# Designing a minibinder against a Bacteroides DUF3783 protein

Our target was a DUF3783 domain-containing protein from unclassified Bacteroides.

Target sequence: MKEVLLYNLNNEKGKRIREVCASLSVSCRDITPADYLETIGALAGIVGYPRRHTPAGPAFGEEMMIFCDFNSDDIYNFLSRSKAAGIAPVHLKAALTPHNVQWNSLQIREELLKEHAAMNGGSAK

Starting minibinder: MMSKEDALIQLIILLSYYFDIDIDKVKEILSDEDITFEEVKKHLKGATPKQLKLLKKIFDRYENN

Predicted starting complex, target first:
């Protein structure tokens, strides 16, 4: 099932993103610190990744999106529709993959921050 | 290990976000199955060596898987 996991987007921008998802028949959910230590596979409801009922993880401030069950056409459609709607880009974005399905939200965030640093020429935060 | 489709999705995200390339243009660039990284680089105005190193790594996974 195609779904977008949303982080720190419980706001007007997130409302606009939810409307884009609805127009594409894509499900979406807000993920809060209570769920940050669960695996992404558990949050996406993937067989073999049961919820572990972990304690809450530390909050963070960055917007983030995780695309579950997306192929390349789905990404093109989502990004195209979002731009047409005038929604400012969310800079932390990842697709759920067989590699990262066992990670939790904090681990995906850390990986995306490393990617961001590499893409900014090694600027320190 | 990153699959071909996963590598493509990562390229789409990175090109569209970090190089401000219109998403329809990103699709045009990456839909050519014979495209080389050298041709992709022509669209990466101002890319740094670190940026190119990361993008080349992902592109090699996409092309060679």
């Amino acid at each position: 099932m195609k779904e977008v996991l949303l982080y720190n987007l419980n706001n007007e921008k997130g409302k606009r993103i939810r409307e884009v998802c609805a127009s594409l028949s894509v499900s979406c959910r807000d993920i809060t610190p209570a769920d940050y230590l669960e695996t992404i596979g558990a949050l996406a409801g993937i067989v073999g990744y049961p919820r572990r009922h972990t304690p809450a993880g530390p909050a963070f401030g960055e917007e983030m999106m995780i695309f579950c069950d997306f192929n390349s056409d789905d990404i093109y459609n989502f990004l195209s529709r979002s731009k047409a709607a005038g929604i400012a880009p969310v800079h932390l974005k990842a697709a759920l993959t067989p590699h990262n399905v066992q990670w939790n939200s904090l681990q995906i965030r850390e990986e995306l921050l490393k990617e961001h640093a590499a893409m900014n020429g090694g600027s320190a935060k | 290990m990153m699959s071909k489709e996963d590598a493509l999705i990562q390229l789409i995200i990175l090109l569209s976000y970090y190089f401000d390339i219109d998403i329809d243009k990103v699709k045009e660039i990456l839909s050519d199955e014979d495209i080389t990284f050298e041709e992709v680089k022509k669209h990466l105005k101002g890319a740094t060596p670190k940026q190119l190193k990361l993008l080349k790594k992902i592109f090699d996974r996409y092309e060679n898987n």

Every structure and outcome here was computed, and none was measured at the bench.

## Round 1: Gln10Lys

We begin in the binder's first helix with Gln10Lys, which came out ahead in the prediction. The glutamine had hydrogen-bonded to the target's Glu115; the lysine lay against that glutamate and formed a salt bridge. Pairing opposite charges was the likely benefit, though the binder's Tyr18 also picked up a hydrogen bond to target His91 and contact with Asn120. Lys10 was carried forward.

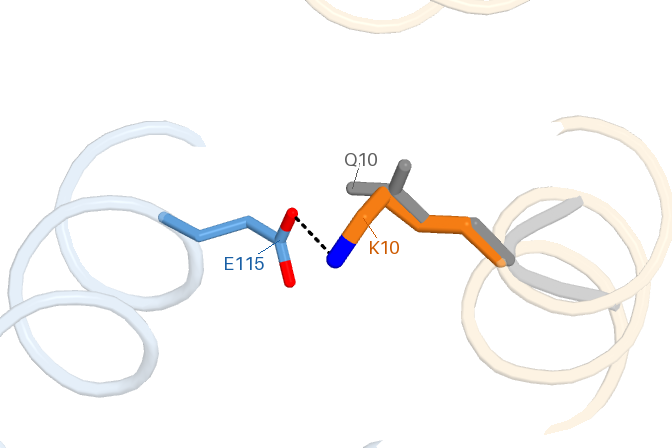
Gln10Lys beside target Glu115, with the old side chain in gray, the new one in orange and target residues in blue. The close-ups each come from a single predicted structure, whose polar contacts are dashed; the discussion ignores those that don't recur across predictions.

## Round 2: Glu5Lys

Earlier in that helix, Glu5Lys left predicted affinity about level with the best design so far. The glutamate had rested against target Asn71 and hydrogen-bonded to Ser72, including its backbone. The lysine only grazed target Phe70 and Asn71, so those bonds apparently mattered little. Glu5 stayed.

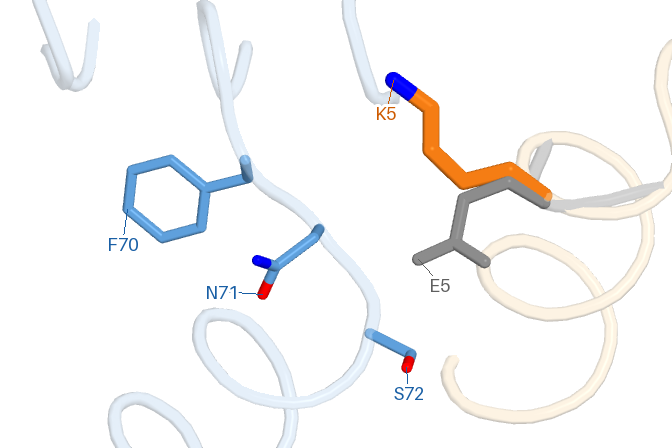
Glu5Lys with target Phe70, Asn71 and Ser72.

## Round 3: Ile23Glu, Lys50Val and Leu54Gln

Together, Ile23Glu, Lys50Val and Leu54Gln ranked worse and were dropped. In the binder's second helix, Glu23 kept the isoleucine's contacts with target Leu79 and Ser80 but lost Tyr76. In the fourth, Val50 loosened contact with target Ala118, while Gln54 met Ala118 as well as Met119. Putting polar groups against greasy surfaces may have hurt, but we cannot single out one mutation.

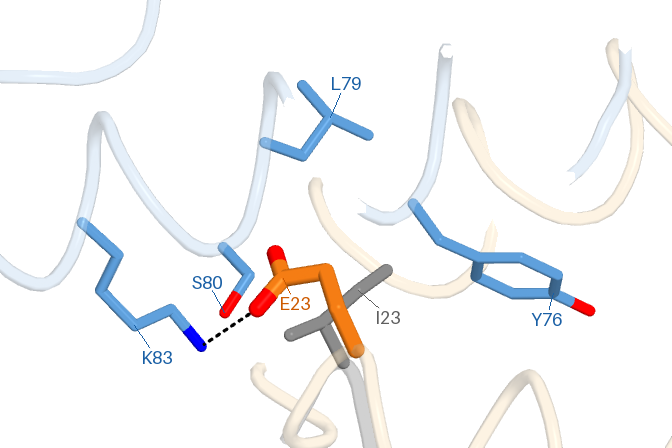
Ile23Glu with target Tyr76, Leu79, Ser80 and Lys83.

## Round 4: Glu5Asp, Leu14Phe and Tyr18Asp

Glu5Asp, Leu14Phe and Tyr18Asp, all in the first helix, came out far behind in the prediction. The shorter Asp5 made no lasting contact, and position 14 switched from target Glu115 to Met119. Tyr18 had hydrogen-bonded to target His91 and His116 and lain against His116, Met119 and Asn120; aspartate retained only Met119. Losing the ring was a plausible cause, though not isolated here. We kept none of them.

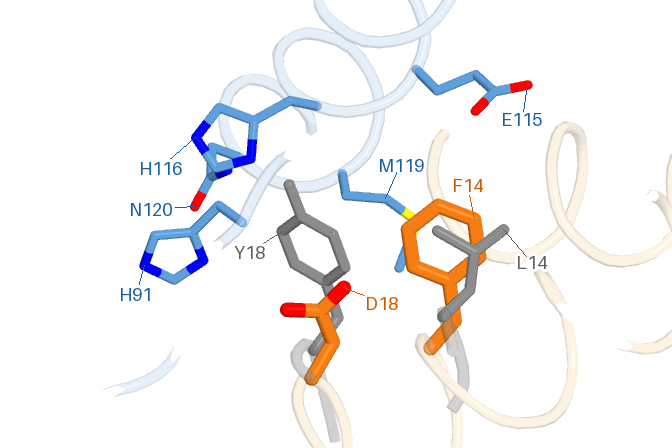
Tyr18Asp and Leu14Phe with target His91, Glu115, His116, Met119 and Asn120.

## Round 5: Lys50Asn

The calculation was essentially indifferent to Lys50Asn. In the fourth helix, the lysine had leaned on target Ala118, whereas asparagine just brushed Ala118, Gly121 and Ser123. This position seemed to need neither length nor charge, and Lys50 remained.

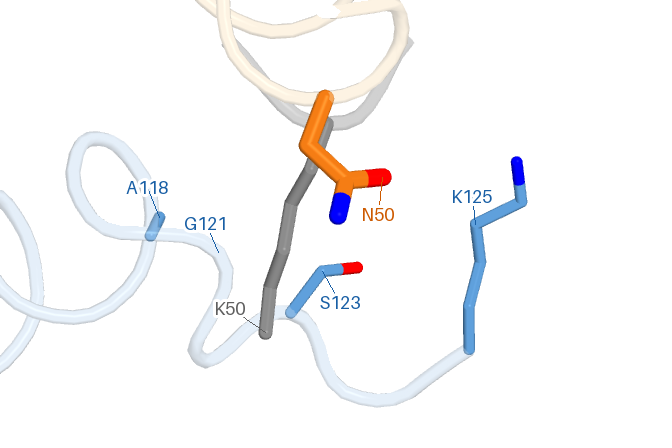
Lys50Asn with target Ala118, Gly121, Ser123 and Lys125.

## Round 6: Phe19Pro

With Phe19Pro, predicted affinity was much lower, and the mutation was discarded. From the loop after the binder's first helix, phenylalanine had pressed against target Met119; proline merely skimmed Asn120. The binder's Tyr17 also lost target Pro89 while gaining backbone hydrogen bonds to His91 and Lys93. Proline removed a broad hydrophobic face and, by restricting the backbone, may have reshaped the loop too.

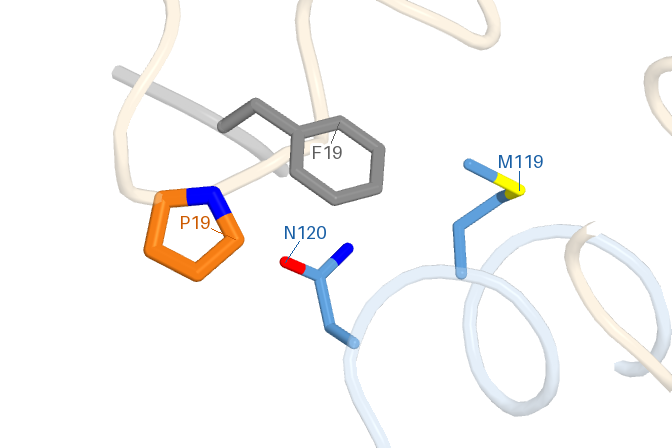
Phe19Pro with target Met119 and Asn120.

## Round 7: Tyr18Ile, Lys27Arg and Leu30Gln

The combination of Tyr18Ile, Lys27Arg and Leu30Gln was disfavored by the calculation. Ile18 kept target Met119 but lost both histidines and Asn120. In the second helix, Arg27 preserved the lysine's contact with target Tyr76, adding a salt bridge to Asp73 and a hydrogen bond to Asn77, while Gln30 met Tyr76 more fully than leucine had. Whatever those gains offered, the set lost out and was not retained.

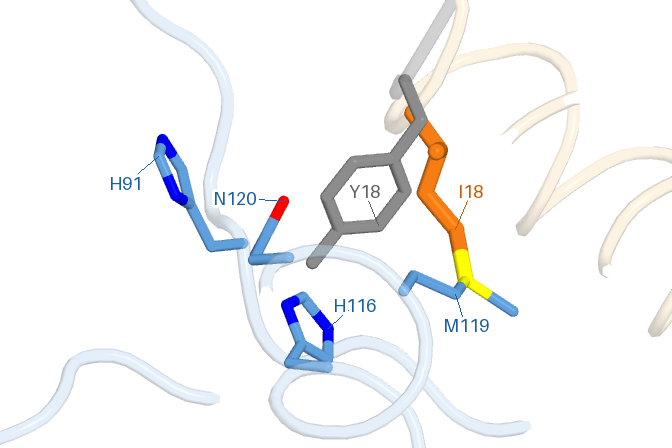
Tyr18Ile with target His91, His116, Met119 and Asn120.

## Round 8: Val26Ser

Val26Ser, in the second helix, ranked far worse and was dropped. The valine had only grazed target Tyr76, and serine made no persistent contact, which hardly explains so large a fall. Elsewhere, the binder's Phe19 lost target Met119, and its Asp22 lost a salt bridge to Lys83, although other salt bridges appeared. Perhaps the valine supported the binder's own fold in a way a small polar residue could not.

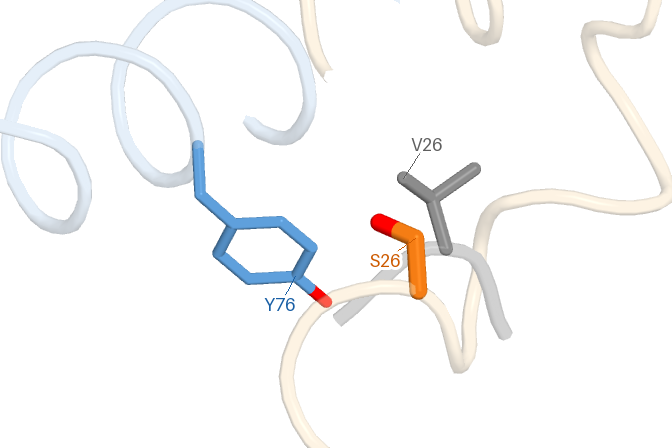
Val26Ser beside target Tyr76.

## Round 9: Glu5Met, Phe19Gly and Ile23Glu

Predicted affinity fell sharply with Glu5Met, Phe19Gly and Ile23Glu. Met5 touched target Ser72 without the glutamate's hydrogen bonds, Gly19 gave up Met119, and Glu23 had only glancing contact with Tyr76 and Lys83. The binder's Ile12 also came away from target Ser72 and Ile75. Stripping two hydrophobic side chains was a likely cause, though the blame cannot be divided. All three were discarded.

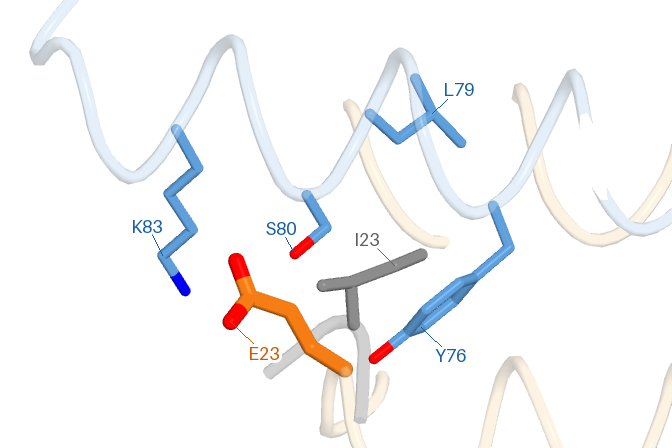
Ile23Glu with target Tyr76, Leu79, Ser80 and Lys83.

## Round 10: Ile13Met, Leu30Asn and Gln51Phe

Ile13Met, Leu30Asn and Gln51Phe were strongly disfavored by the calculation and left behind. In the first helix, Met13 reached beyond target Lys93 to Phe67, Ile75, Ala94 and Ala95, and Asn30 hydrogen-bonded to target Ser72 and Asp73. In the fourth helix, Phe51 still touched target Met119 but could not make the glutamine's hydrogen bond to its backbone. The binder's Ile12, Leu14 and Tyr18 lost interactions too. Notice that new contacts may come at the expense of old ones.

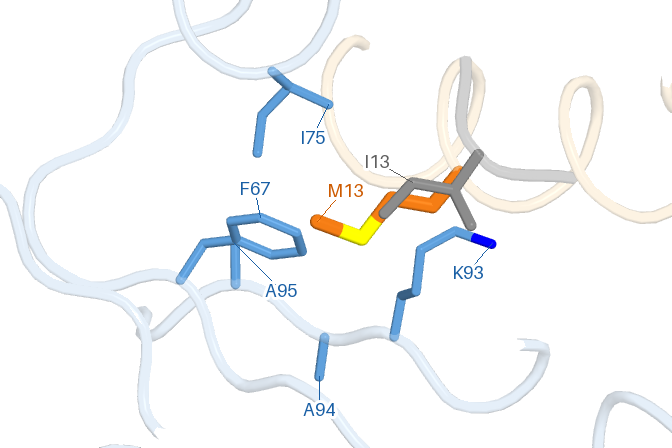
Ile13Met with target Phe67, Ile75, Lys93, Ala94 and Ala95.

## Round 11: Asp6Phe

Back in the first helix, Asp6Phe ranked about the same as the best design so far. Aspartate had touched target Thr97, and the larger ring spread over Ala95, Thr97 and Pro98. Covering that extra surface brought no clear predicted benefit, so Asp6 stayed.

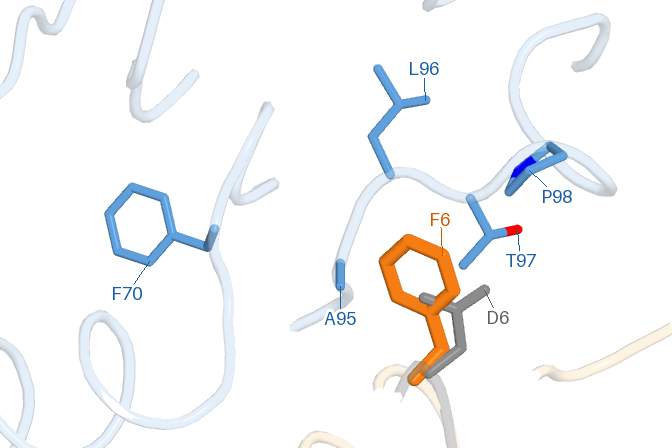
Asp6Phe with target Phe70, Ala95, Leu96, Thr97 and Pro98.

## Round 12: Ile13Phe, Phe19Tyr and Lys27Tyr

Ile13Phe, Phe19Tyr and Lys27Tyr came out roughly even in the prediction and were not adopted. Phe13 added target Phe67, Ile75, Leu79 and Ala94 to Lys93, and Tyr19 preserved a ring against Met119. Tyr27 lay along target Ser72, Asp73 and Tyr76, hydrogen-bonding to Asp73. Meanwhile, the binder's Ile12 lost target Ser72, Ile75 and Tyr76, so the added bulk may simply have traded one fit for another.

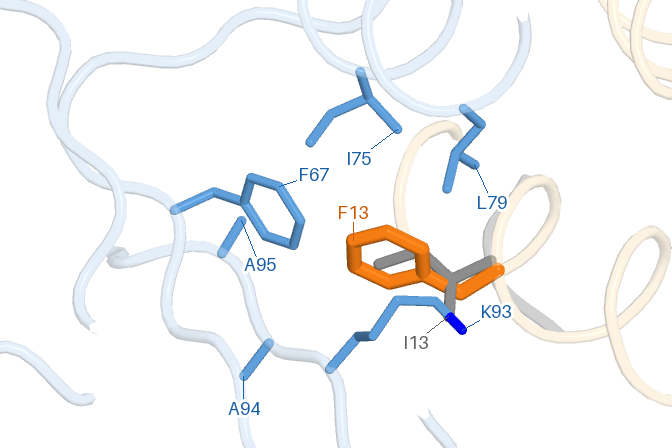
Ile13Phe with target Phe67, Ile75, Leu79, Lys93, Ala94 and Ala95.

## Round 13: Tyr18Ile

On its own, Tyr18Ile lowered predicted affinity. Isoleucine again held only target Met119, giving up the hydrogen bonds to His91 and His116 and the contact with Asn120. Here we can attribute the loss to one mutation, and it could account for round 7 as well. Hydrophobicity alone seemed insufficient: this site apparently suited a long ring tipped with a hydroxyl. We kept Tyr18.

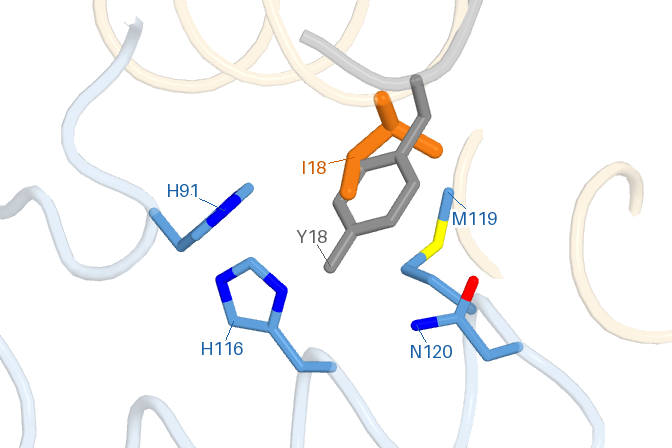
Tyr18Ile with target His91, His116, Met119 and Asn120.

## Round 14: Met1Ser, Lys27Arg and Leu54Val

Met1Ser, Lys27Arg and Leu54Val ranked better, and all three entered the best design so far. At the binder's N-terminus, serine gave up a faint contact with target His99, while Val54 touched Met119 as leucine had. Arg27 stayed against target Tyr76 and again added a salt bridge to Asp73 and a hydrogen bond to Asn77, as its broad guanidinium group allows. It is tempting to credit the arginine, but this round did not separate the mutations.

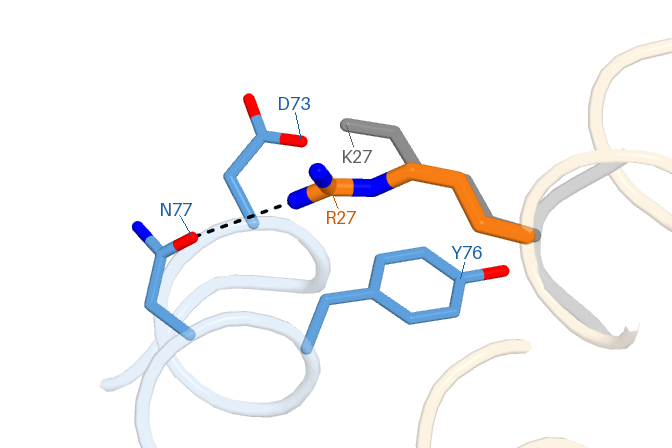
Lys27Arg with target Asp73, Tyr76 and Asn77.

## Round 15: Arg27Met

Arg27Met made little difference to predicted affinity. Methionine kept target Tyr76 but lost the bonds to Asp73 and Asn77, while the binder's Asp24 gained a hydrogen bond to Tyr76. The arginine's polar bonds therefore looked dispensable, leaving the source of the previous gain uncertain. Every residue tried here touched Tyr76, which may have been the more basic job. Arg27 remained.

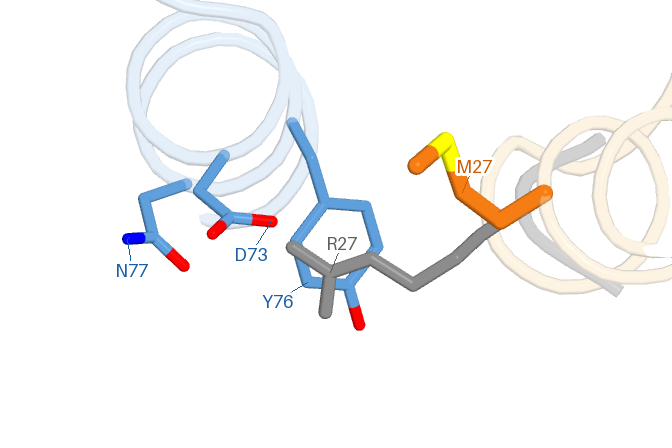
Arg27Met with target Asp73, Tyr76 and Asn77.

## Round 16: Phe19Asp

Phe19Asp came out behind in the prediction and was dropped. Aspartate left target Met119 and only brushed Pro89, and the neighboring binder residues Tyr17 and Tyr18 lost, respectively, contact with target Pro89 and a hydrogen bond to His116. Proline, glycine and aspartate at position 19 all appeared in poorer designs, and tyrosine in a level one, suggesting a preference for a ring against the methionine.

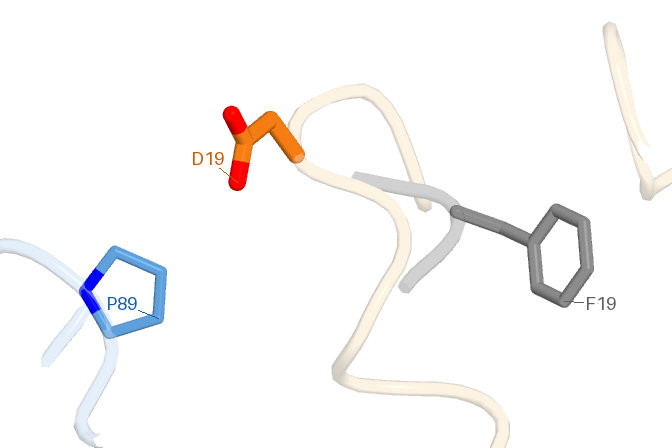
Phe19Asp near target Pro89, with the old binder laid onto the new pose.

## Round 17: Met2Leu

The calculation neither favored nor disfavored Met2Leu. Near the binder's N-terminus, methionine had made no stable contact, whereas leucine reached target Thr97. As with Asp6Phe, extra hydrophobic contact there seemed to add little, and Met2 stayed.

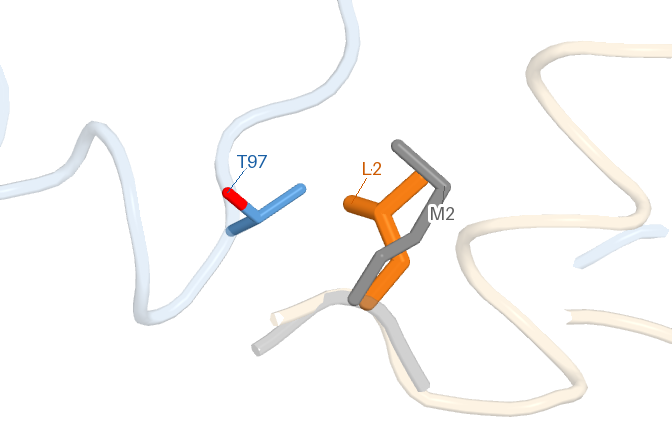
Met2Leu beside target Thr97.

## Round 18: Ile23Val

Ile23Val ranked about even with the best design so far and was not taken up. Though one carbon smaller, valine still met target Tyr76, Leu79 and Ser80. A branched hydrophobic residue of either size seemed adequate, whereas glutamate had appeared only in combinations that ranked worse.

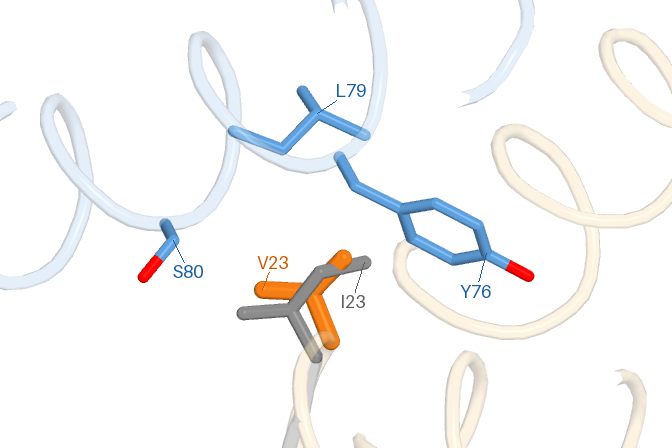
Ile23Val with target Tyr76, Leu79 and Ser80.

## The final design

The overall best was the design from round 14, carrying Met1Ser, Gln10Lys, Lys27Arg and Leu54Val. It ranked better than the start, and its interface was predicted with confidence.

Final sequence: SMSKEDALIKLIILLSYYFDIDIDKVREILSDEDITFEEVKKHLKGATPKQLKVLKKIFDRYENN

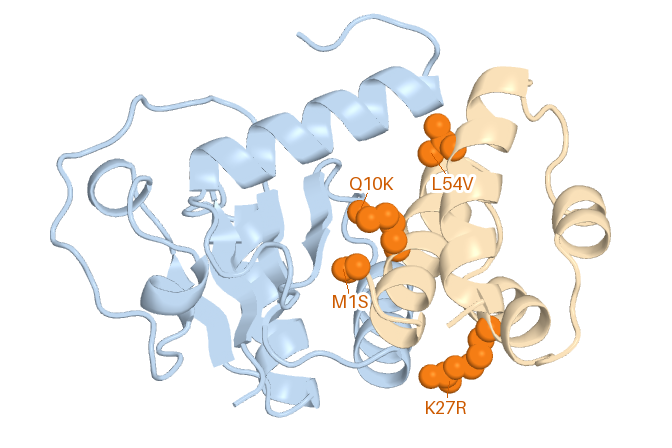
The whole final complex, with the target in pale blue, the binder in pale orange and the side chains that differ from the start as orange spheres.

## What this target wants from a binder

The predictions favored a positive charge at binder position 10, facing target Glu115, which was the only gain traced to a single mutation. They favored tyrosine at 18, hydrogen-bonding to target His116, and an aromatic ring at 19. Both rings lay against target Met119, as did the binder's Gln51, Val54 and Leu55.

Along the target helix from Ser72 to Ser80, the modelled interface rested on the binder's Leu8, Ile9 and Ile12, a branched hydrophobic residue at 23, and a long side chain at 27 against Tyr76, where arginine and methionine fared alike. The binder's Ile13 and Tyr17 covered target Lys93, Pro89 and His91, and its Asp22 paired with target Lys83, though only position 13 among these was varied.

The calculations argued against removing the rings at binder positions 18 and 19, against serine in place of Val26 and, less certainly, against glutamate at 23. Positions 2, 5, 6 and 50 each tolerated a single substitution without benefit. Overall, the predictions favored preserving the hydrophobic and aromatic contacts and matching the charge of target Glu115 over simply touching more surface.